Scientist: How does an antibody grip helices whose exposed hydrophobic side chains lie among charged ones? Our target is a core-binding (CB) domain-containing protein from a Bacillota bacterium, possibly just one domain of it.

Target sequence: MTVRGKVHFLTAYIEFLLDEGIKSEEYYLADASRFLRFLLTRVEQGDVQAFVEKFSPSYQKRLRRTLRKFYTFARKELQITNKVLEEI

Starting antibody Fv: VH: EVKLEESGGGLVQPGRSMKLSCVASGFPFSLFPMNWVRQSPEKGLEWIAQILTKVFNYETYYSDSVKGRFTISRDDSKSSVYLQMKNLRSEDMGIYYCTWESFKGLNWGQGTSVTVSS VL: DVVMTQTPLSLPVSLGDQASISCRSSQSVQNIFGLIFLHWYLQKPGQSPKLLIHRVSNRASGVPDRFSGSGSGTDFTLKISRVEAEDLGVYFCSQDQHLPITFGGGTKLELK

Colleague: The structures and binding changes are all a model's predictions, not observations. Numbering runs sequentially along each chain, without an antibody scheme.

Scientist: The starting Fv is our working design. What about heavy-chain p.Phe32Leu and p.Glu101Arg?

Colleague: Phe32 rests against target Ile14, Glu15 and Leu18, while Glu101 forms a salt bridge with target Arg4. Computed binding goes down sharply. No reliable pose emerges, but arginine plausibly repels Arg4, and leucine offers less packing surface.

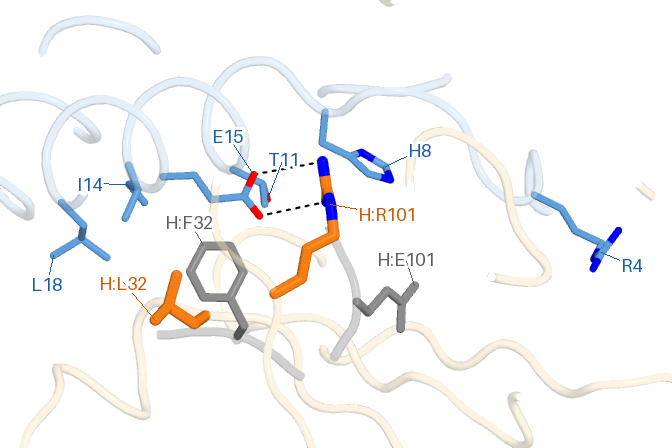
Heavy-chain p.Phe32Leu and p.Glu101Arg, old side chains gray and new orange, with target Arg4, Ile14 and Glu15 in blue. The close-ups each come from a single predicted structure, whose polar contacts are dashed; the description keeps to bonds found in a majority of the models.

Scientist: And heavy-chain p.Ser30Tyr, p.Pro33Val and p.Leu52Phe?

Colleague: Ser30 has no lasting contact, Pro33 grazes target Val7 and Thr11, and Leu52 leans on that valine. Predicted affinity decreases. The geometry is uncertain, though losing proline could loosen the loop.

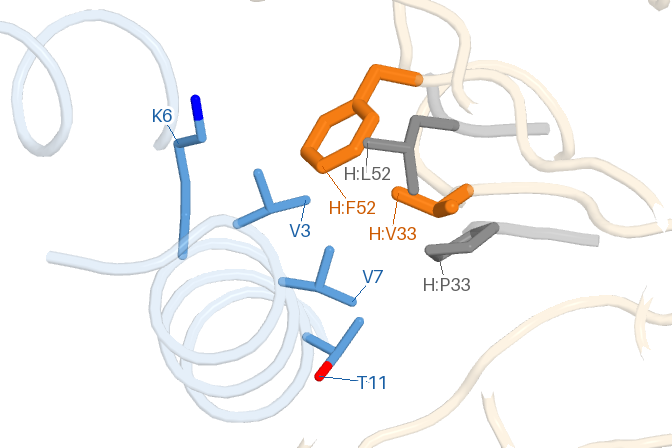
Heavy-chain p.Leu52Phe and p.Pro33Val near target Val7 and Thr11.

Scientist: What about heavy-chain p.Ser102Gln and p.Phe103Leu, in CDR-H3?

Colleague: Ser102 brushes target Thr11 and Glu15. Phe103 meets target His8, Ala12 and Leu78, with a backbone hydrogen bond to Glu15. The pair is predicted to impair binding, with no dependable structure to explain why.

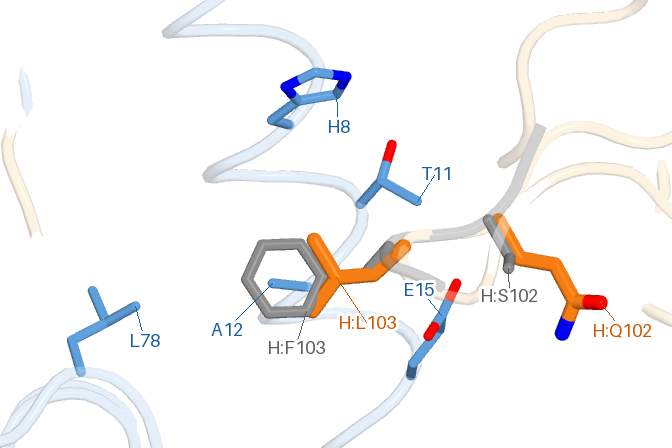
Heavy-chain p.Phe103Leu and p.Ser102Gln beside target His8, Ala12 and Glu15.

Scientist: Suppose we pair heavy-chain p.Leu31Ile with light-chain p.Asp96Asn?

Colleague: Leu31 touches target Ile14, and Asp96 has backbone hydrogen bonds with target Arg4 and His8. This variant is predicted to bind more weakly. Its placement is unclear, but removing negative charge near Arg4 may hurt.

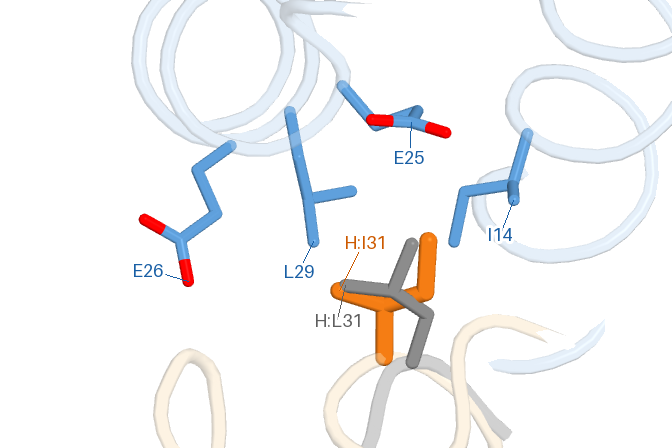
Heavy-chain p.Leu31Ile with target Ile14, Glu25 and Leu29.

Scientist: How about heavy-chain p.Phe32Ile, p.Pro33Ser and p.Phe56Ile?

Colleague: Phe32 and Pro33 face the target's first helix, where Phe56 covers target Lys6, Val7 and Leu10. The result is less likely to bind, by the model. Lost aromatic packing is a possible cause, though the new contacts are unresolved.

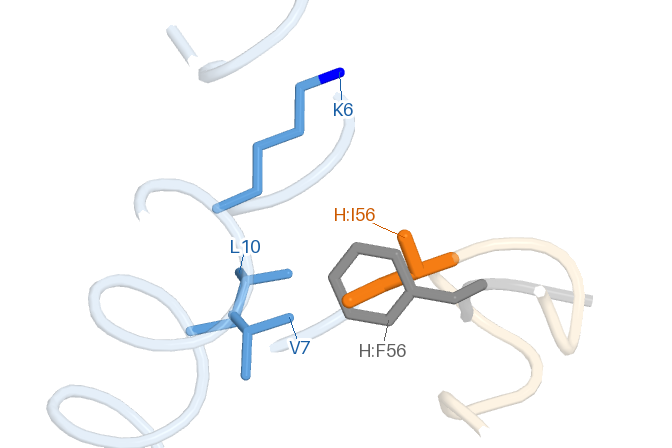
Heavy-chain p.Phe56Ile with target Lys6, Val7 and Leu10.

Scientist: And a round combining heavy-chain p.Leu31Tyr, p.Leu52Phe, p.Phe56Tyr and p.Phe103Leu?

Colleague: The old residues cover a target strip including Val7, Leu10, Ala12 and Ile14. Predicted affinity decreases steeply. Without a trustworthy pose, I cannot single out a swap. The working design is still the starting Fv.

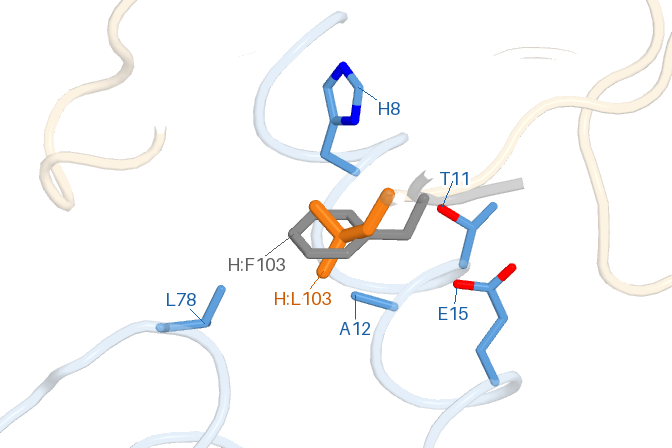
Heavy-chain p.Phe103Leu near target His8, Ala12 and Leu78.

Scientist: What of heavy-chain p.Leu31Tyr and p.Phe103Ser, with light-chain p.Leu99Thr and p.Pro100Glu?

Colleague: Leu31 sits on target Ile14, Phe103 on target His8, Ala12 and Leu78, and Leu99 on target Arg4. Pro100 has no regular partner. Computed binding goes up, and this becomes the working design.

Heavy-chain Tyr31 keeps target Ile14, reaches Glu26 and Leu29, and hydrogen-bonds to Glu25. Heavy-chain Ser103 fits against target Thr11 and Ala12, adding a hydrogen bond to Glu15. Hydroxyls may suit these acidic neighbours, although no swap is isolated. Light-chain Thr99 only skims target Arg4 and light-chain Glu100 stays unengaged, but light-chain Asp96 gains a salt bridge to that arginine. Heavy-chain Phe32 loses target Leu18.

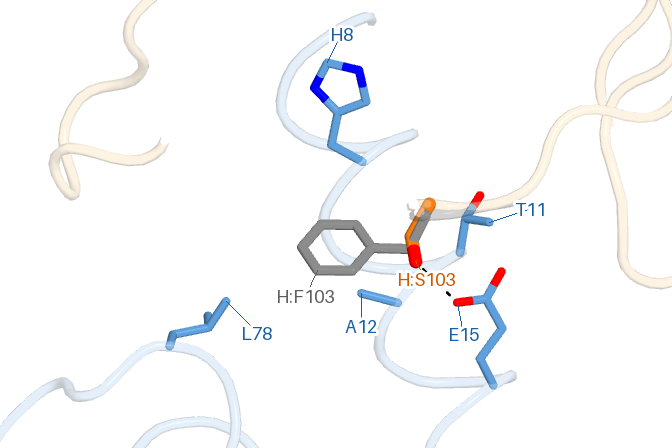
Heavy-chain p.Phe103Ser beside target Thr11, Ala12 and Glu15.

Scientist: How do heavy-chain p.Tyr31Ser and p.Ser102Lys fare with light-chain p.Phe33Tyr and p.Phe37His?

Colleague: Tyr31 holds the patch around target Glu25, and Ser102 brushes target Thr11 and Glu15. Phe33 contacts target Phe9, Leu40 and Ile80, and Phe37 target His8. The combination is predicted to impair binding severely. The pose is uncertain, but serine probably cannot match tyrosine's reach.

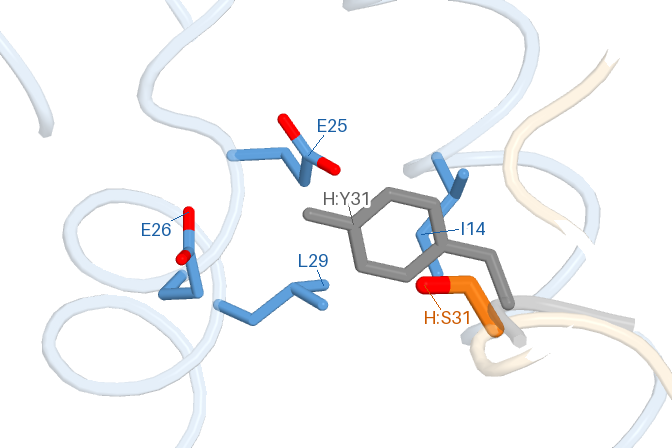
Heavy-chain p.Tyr31Ser with target Ile14, Glu25 and Leu29.

Scientist: And heavy-chain p.Tyr31Gln with p.Leu52Phe?

Colleague: Tyr31 spans that same patch, and Leu52 meets target Val7. Computed binding goes far down, leaving no credible pose. Losing the tyrosine ring may matter, but every variant carrying heavy-chain Phe52 also fares poorly.

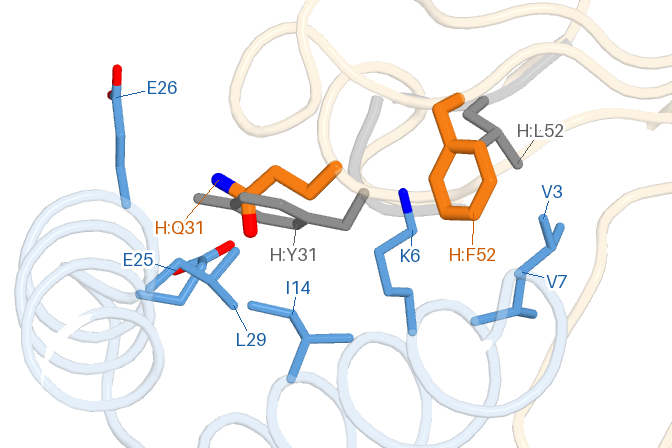
Heavy-chain p.Tyr31Gln and p.Leu52Phe near target Val7, Ile14 and Glu25.

Scientist: What about heavy-chain p.Phe32Tyr, p.Val55Ala and p.Phe56Tyr?

Colleague: Phe32 lies against target Thr11, Ile14 and Glu15, Val55 against target Leu29, and Phe56 against target Lys6, Val7 and Leu10. This version is predicted to bind much more weakly. Its contacts are unsettled; perhaps the added hydroxyls are costly to bury, or alanine leaves a gap.

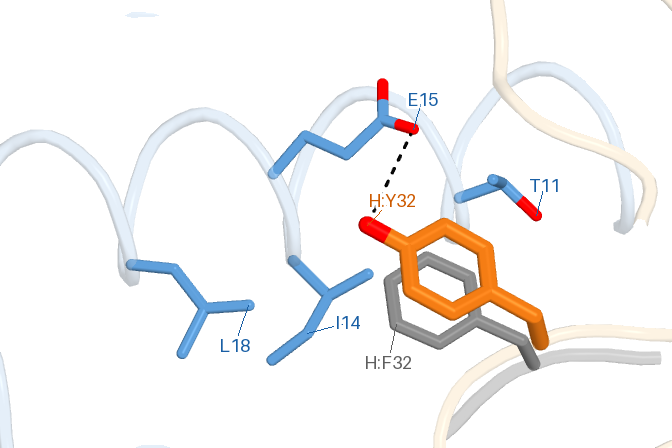
Heavy-chain p.Phe32Tyr with target Thr11, Ile14 and Glu15.

Scientist: In CDR-L1, what do light-chain p.Ile32Glu and p.Phe33Val do?

Colleague: Ile32 grazes target Met1, while Phe33 contacts target Phe9, Leu40 and Ile80. Predicted affinity increases, so both swaps stay. Glu32 lightly touches target Met1 and Phe9, Val33 retains only target Phe9, and heavy-chain Phe32 regains target Leu18. These contacts do not clearly explain the gain.

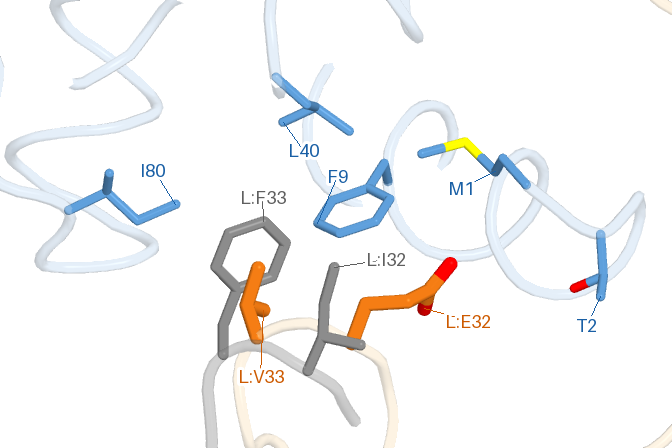
Light-chain p.Phe33Val and p.Ile32Glu near target Met1, Phe9 and Leu40.

Scientist: And heavy-chain p.Ser30Arg with light-chain p.Leu35Trp and p.Gln97Ala?

Colleague: Ser30 lacks a stable partner, Leu35 just reaches target Leu78, and Gln97 skims target Arg4 and His8. This round is predicted to improve binding and is carried forward. Trp35 settles against target Ala12 and Leu78, Arg30 brushes target Glu25, and Ala97 keeps the same faint contacts. The larger ring may supply useful packing, even as light-chain Asp96 loses its salt bridge.

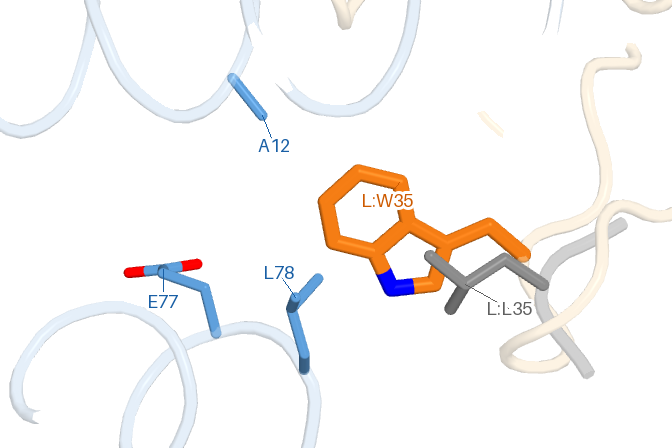
Light-chain p.Leu35Trp with target Ala12, Glu77 and Leu78.

Scientist: What about light-chain p.Val33Phe and p.Phe37His?

Colleague: Val33 touches target Phe9, and Phe37 target His8. The variant is predicted to bind more tightly and becomes the working design. Phe33 spreads across target Met1, Gly5, Phe9, Leu40 and Leu78, while light-chain Trp35 gives up that last contact. His37 stays on target His8, which gains a hydrogen bond with light-chain Asn31. Phenylalanine may fit better in the altered loop, though histidine could also account for the gain.

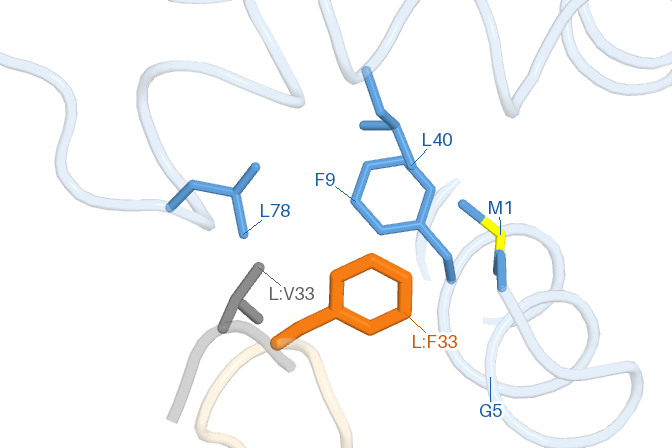
Light-chain p.Val33Phe among target Met1, Phe9, Leu40 and Leu78.

Scientist: And heavy-chain p.Val55Thr with p.Phe56Trp, in CDR-H2?

Colleague: Val55 now meets target Leu29 and Ser33, and Phe56 target Lys6, Val7 and Leu10. By the model, this design is far less likely to bind. Thr55 makes only glancing contacts, Trp56 keeps the same partners, and the light-chain Asn31 hydrogen bond disappears. Polar threonine may suit the leucine surface poorly, or tryptophan may shift the fit.

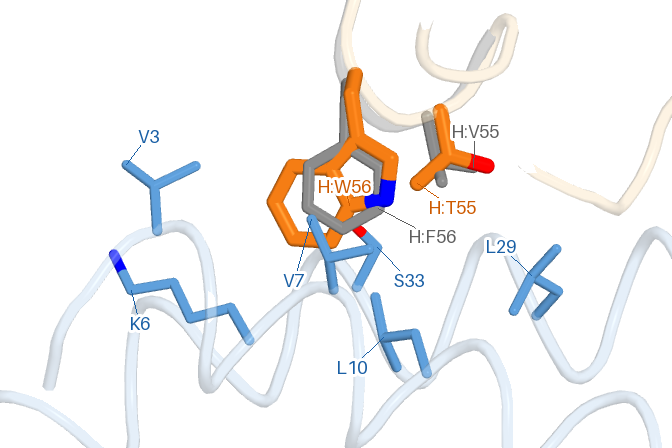
Heavy-chain p.Phe56Trp and p.Val55Thr near target Val7, Leu10 and Leu29.

Scientist: How about heavy-chain p.Leu52Gln with light-chain p.Phe33Gly?

Colleague: Leu52 rests on target Val7, and Phe33 covers the patch around target Phe9. Computed binding goes down greatly. Gln52 still meets target Val7, but Gly33 holds no lasting contact, and light-chain Trp35 trades target His8 and Phe9 for Leu78. Uncovering that hydrophobic patch probably contributes.

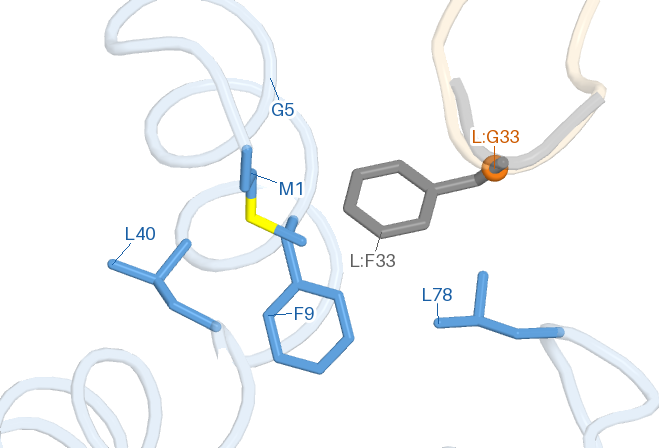
Light-chain p.Phe33Gly with target Met1, Phe9, Leu40 and Leu78.

Scientist: Which design is best overall?

Colleague: The working design reached with light-chain p.Val33Phe and p.Phe37His, whose predicted affinity increases greatly over the start. Its net changes are heavy-chain Arg30, Tyr31 and Ser103, and light-chain Glu32, Trp35, His37, Ala97, Thr99 and Glu100.

Its sequence: VH: EVKLEESGGGLVQPGRSMKLSCVASGFPFRYFPMNWVRQSPEKGLEWIAQILTKVFNYETYYSDSVKGRFTISRDDSKSSVYLQMKNLRSEDMGIYYCTWESSKGLNWGQGTSVTVSS VL: DVVMTQTPLSLPVSLGDQASISCRSSQSVQNEFGWIHLHWYLQKPGQSPKLLIHRVSNRASGVPDRFSGSGSGTDFTLKISRVEAEDLGVYFCSQDAHTEITFGGGTKLELK

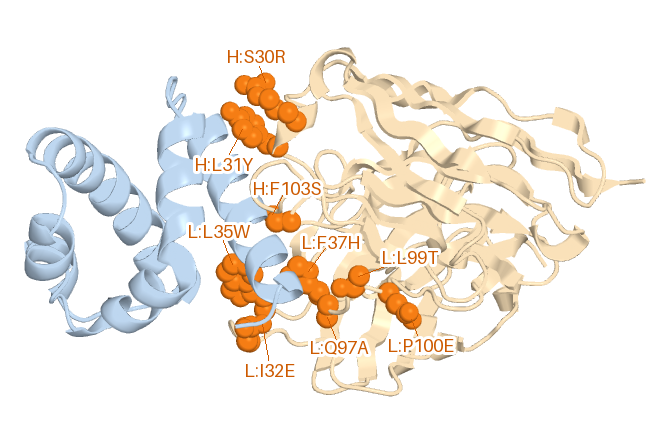
The whole complex, with the target pale blue, the binder pale orange and side chains that differ from the start as orange spheres.

Scientist: So what does this target want?

Colleague: The predictions favor hydrophobic packing along its first helix and nearby surfaces: rings at heavy-chain 31, 32 and 56 and light-chain 33 and 35, with aliphatic heavy-chain Leu52 and Val55.

They also favor matched polar partners. In the best design's confidently modelled interface, heavy-chain Arg30 and Glu101 form salt bridges with target Glu25 and Arg4, respectively. Heavy-chain Tyr31 and Ser103 hydrogen-bond to target Glu25 and Glu15, and light-chain Asn31 and Glu32 to target His8 and Thr2.

Because the swaps come in groups, individual effects remain inferences. Still, the predictions argue against positive charge facing target Arg4, glycine at light-chain 33, phenylalanine at heavy-chain 52, and replacing heavy-chain Tyr31, Phe32, Val55 or Phe56.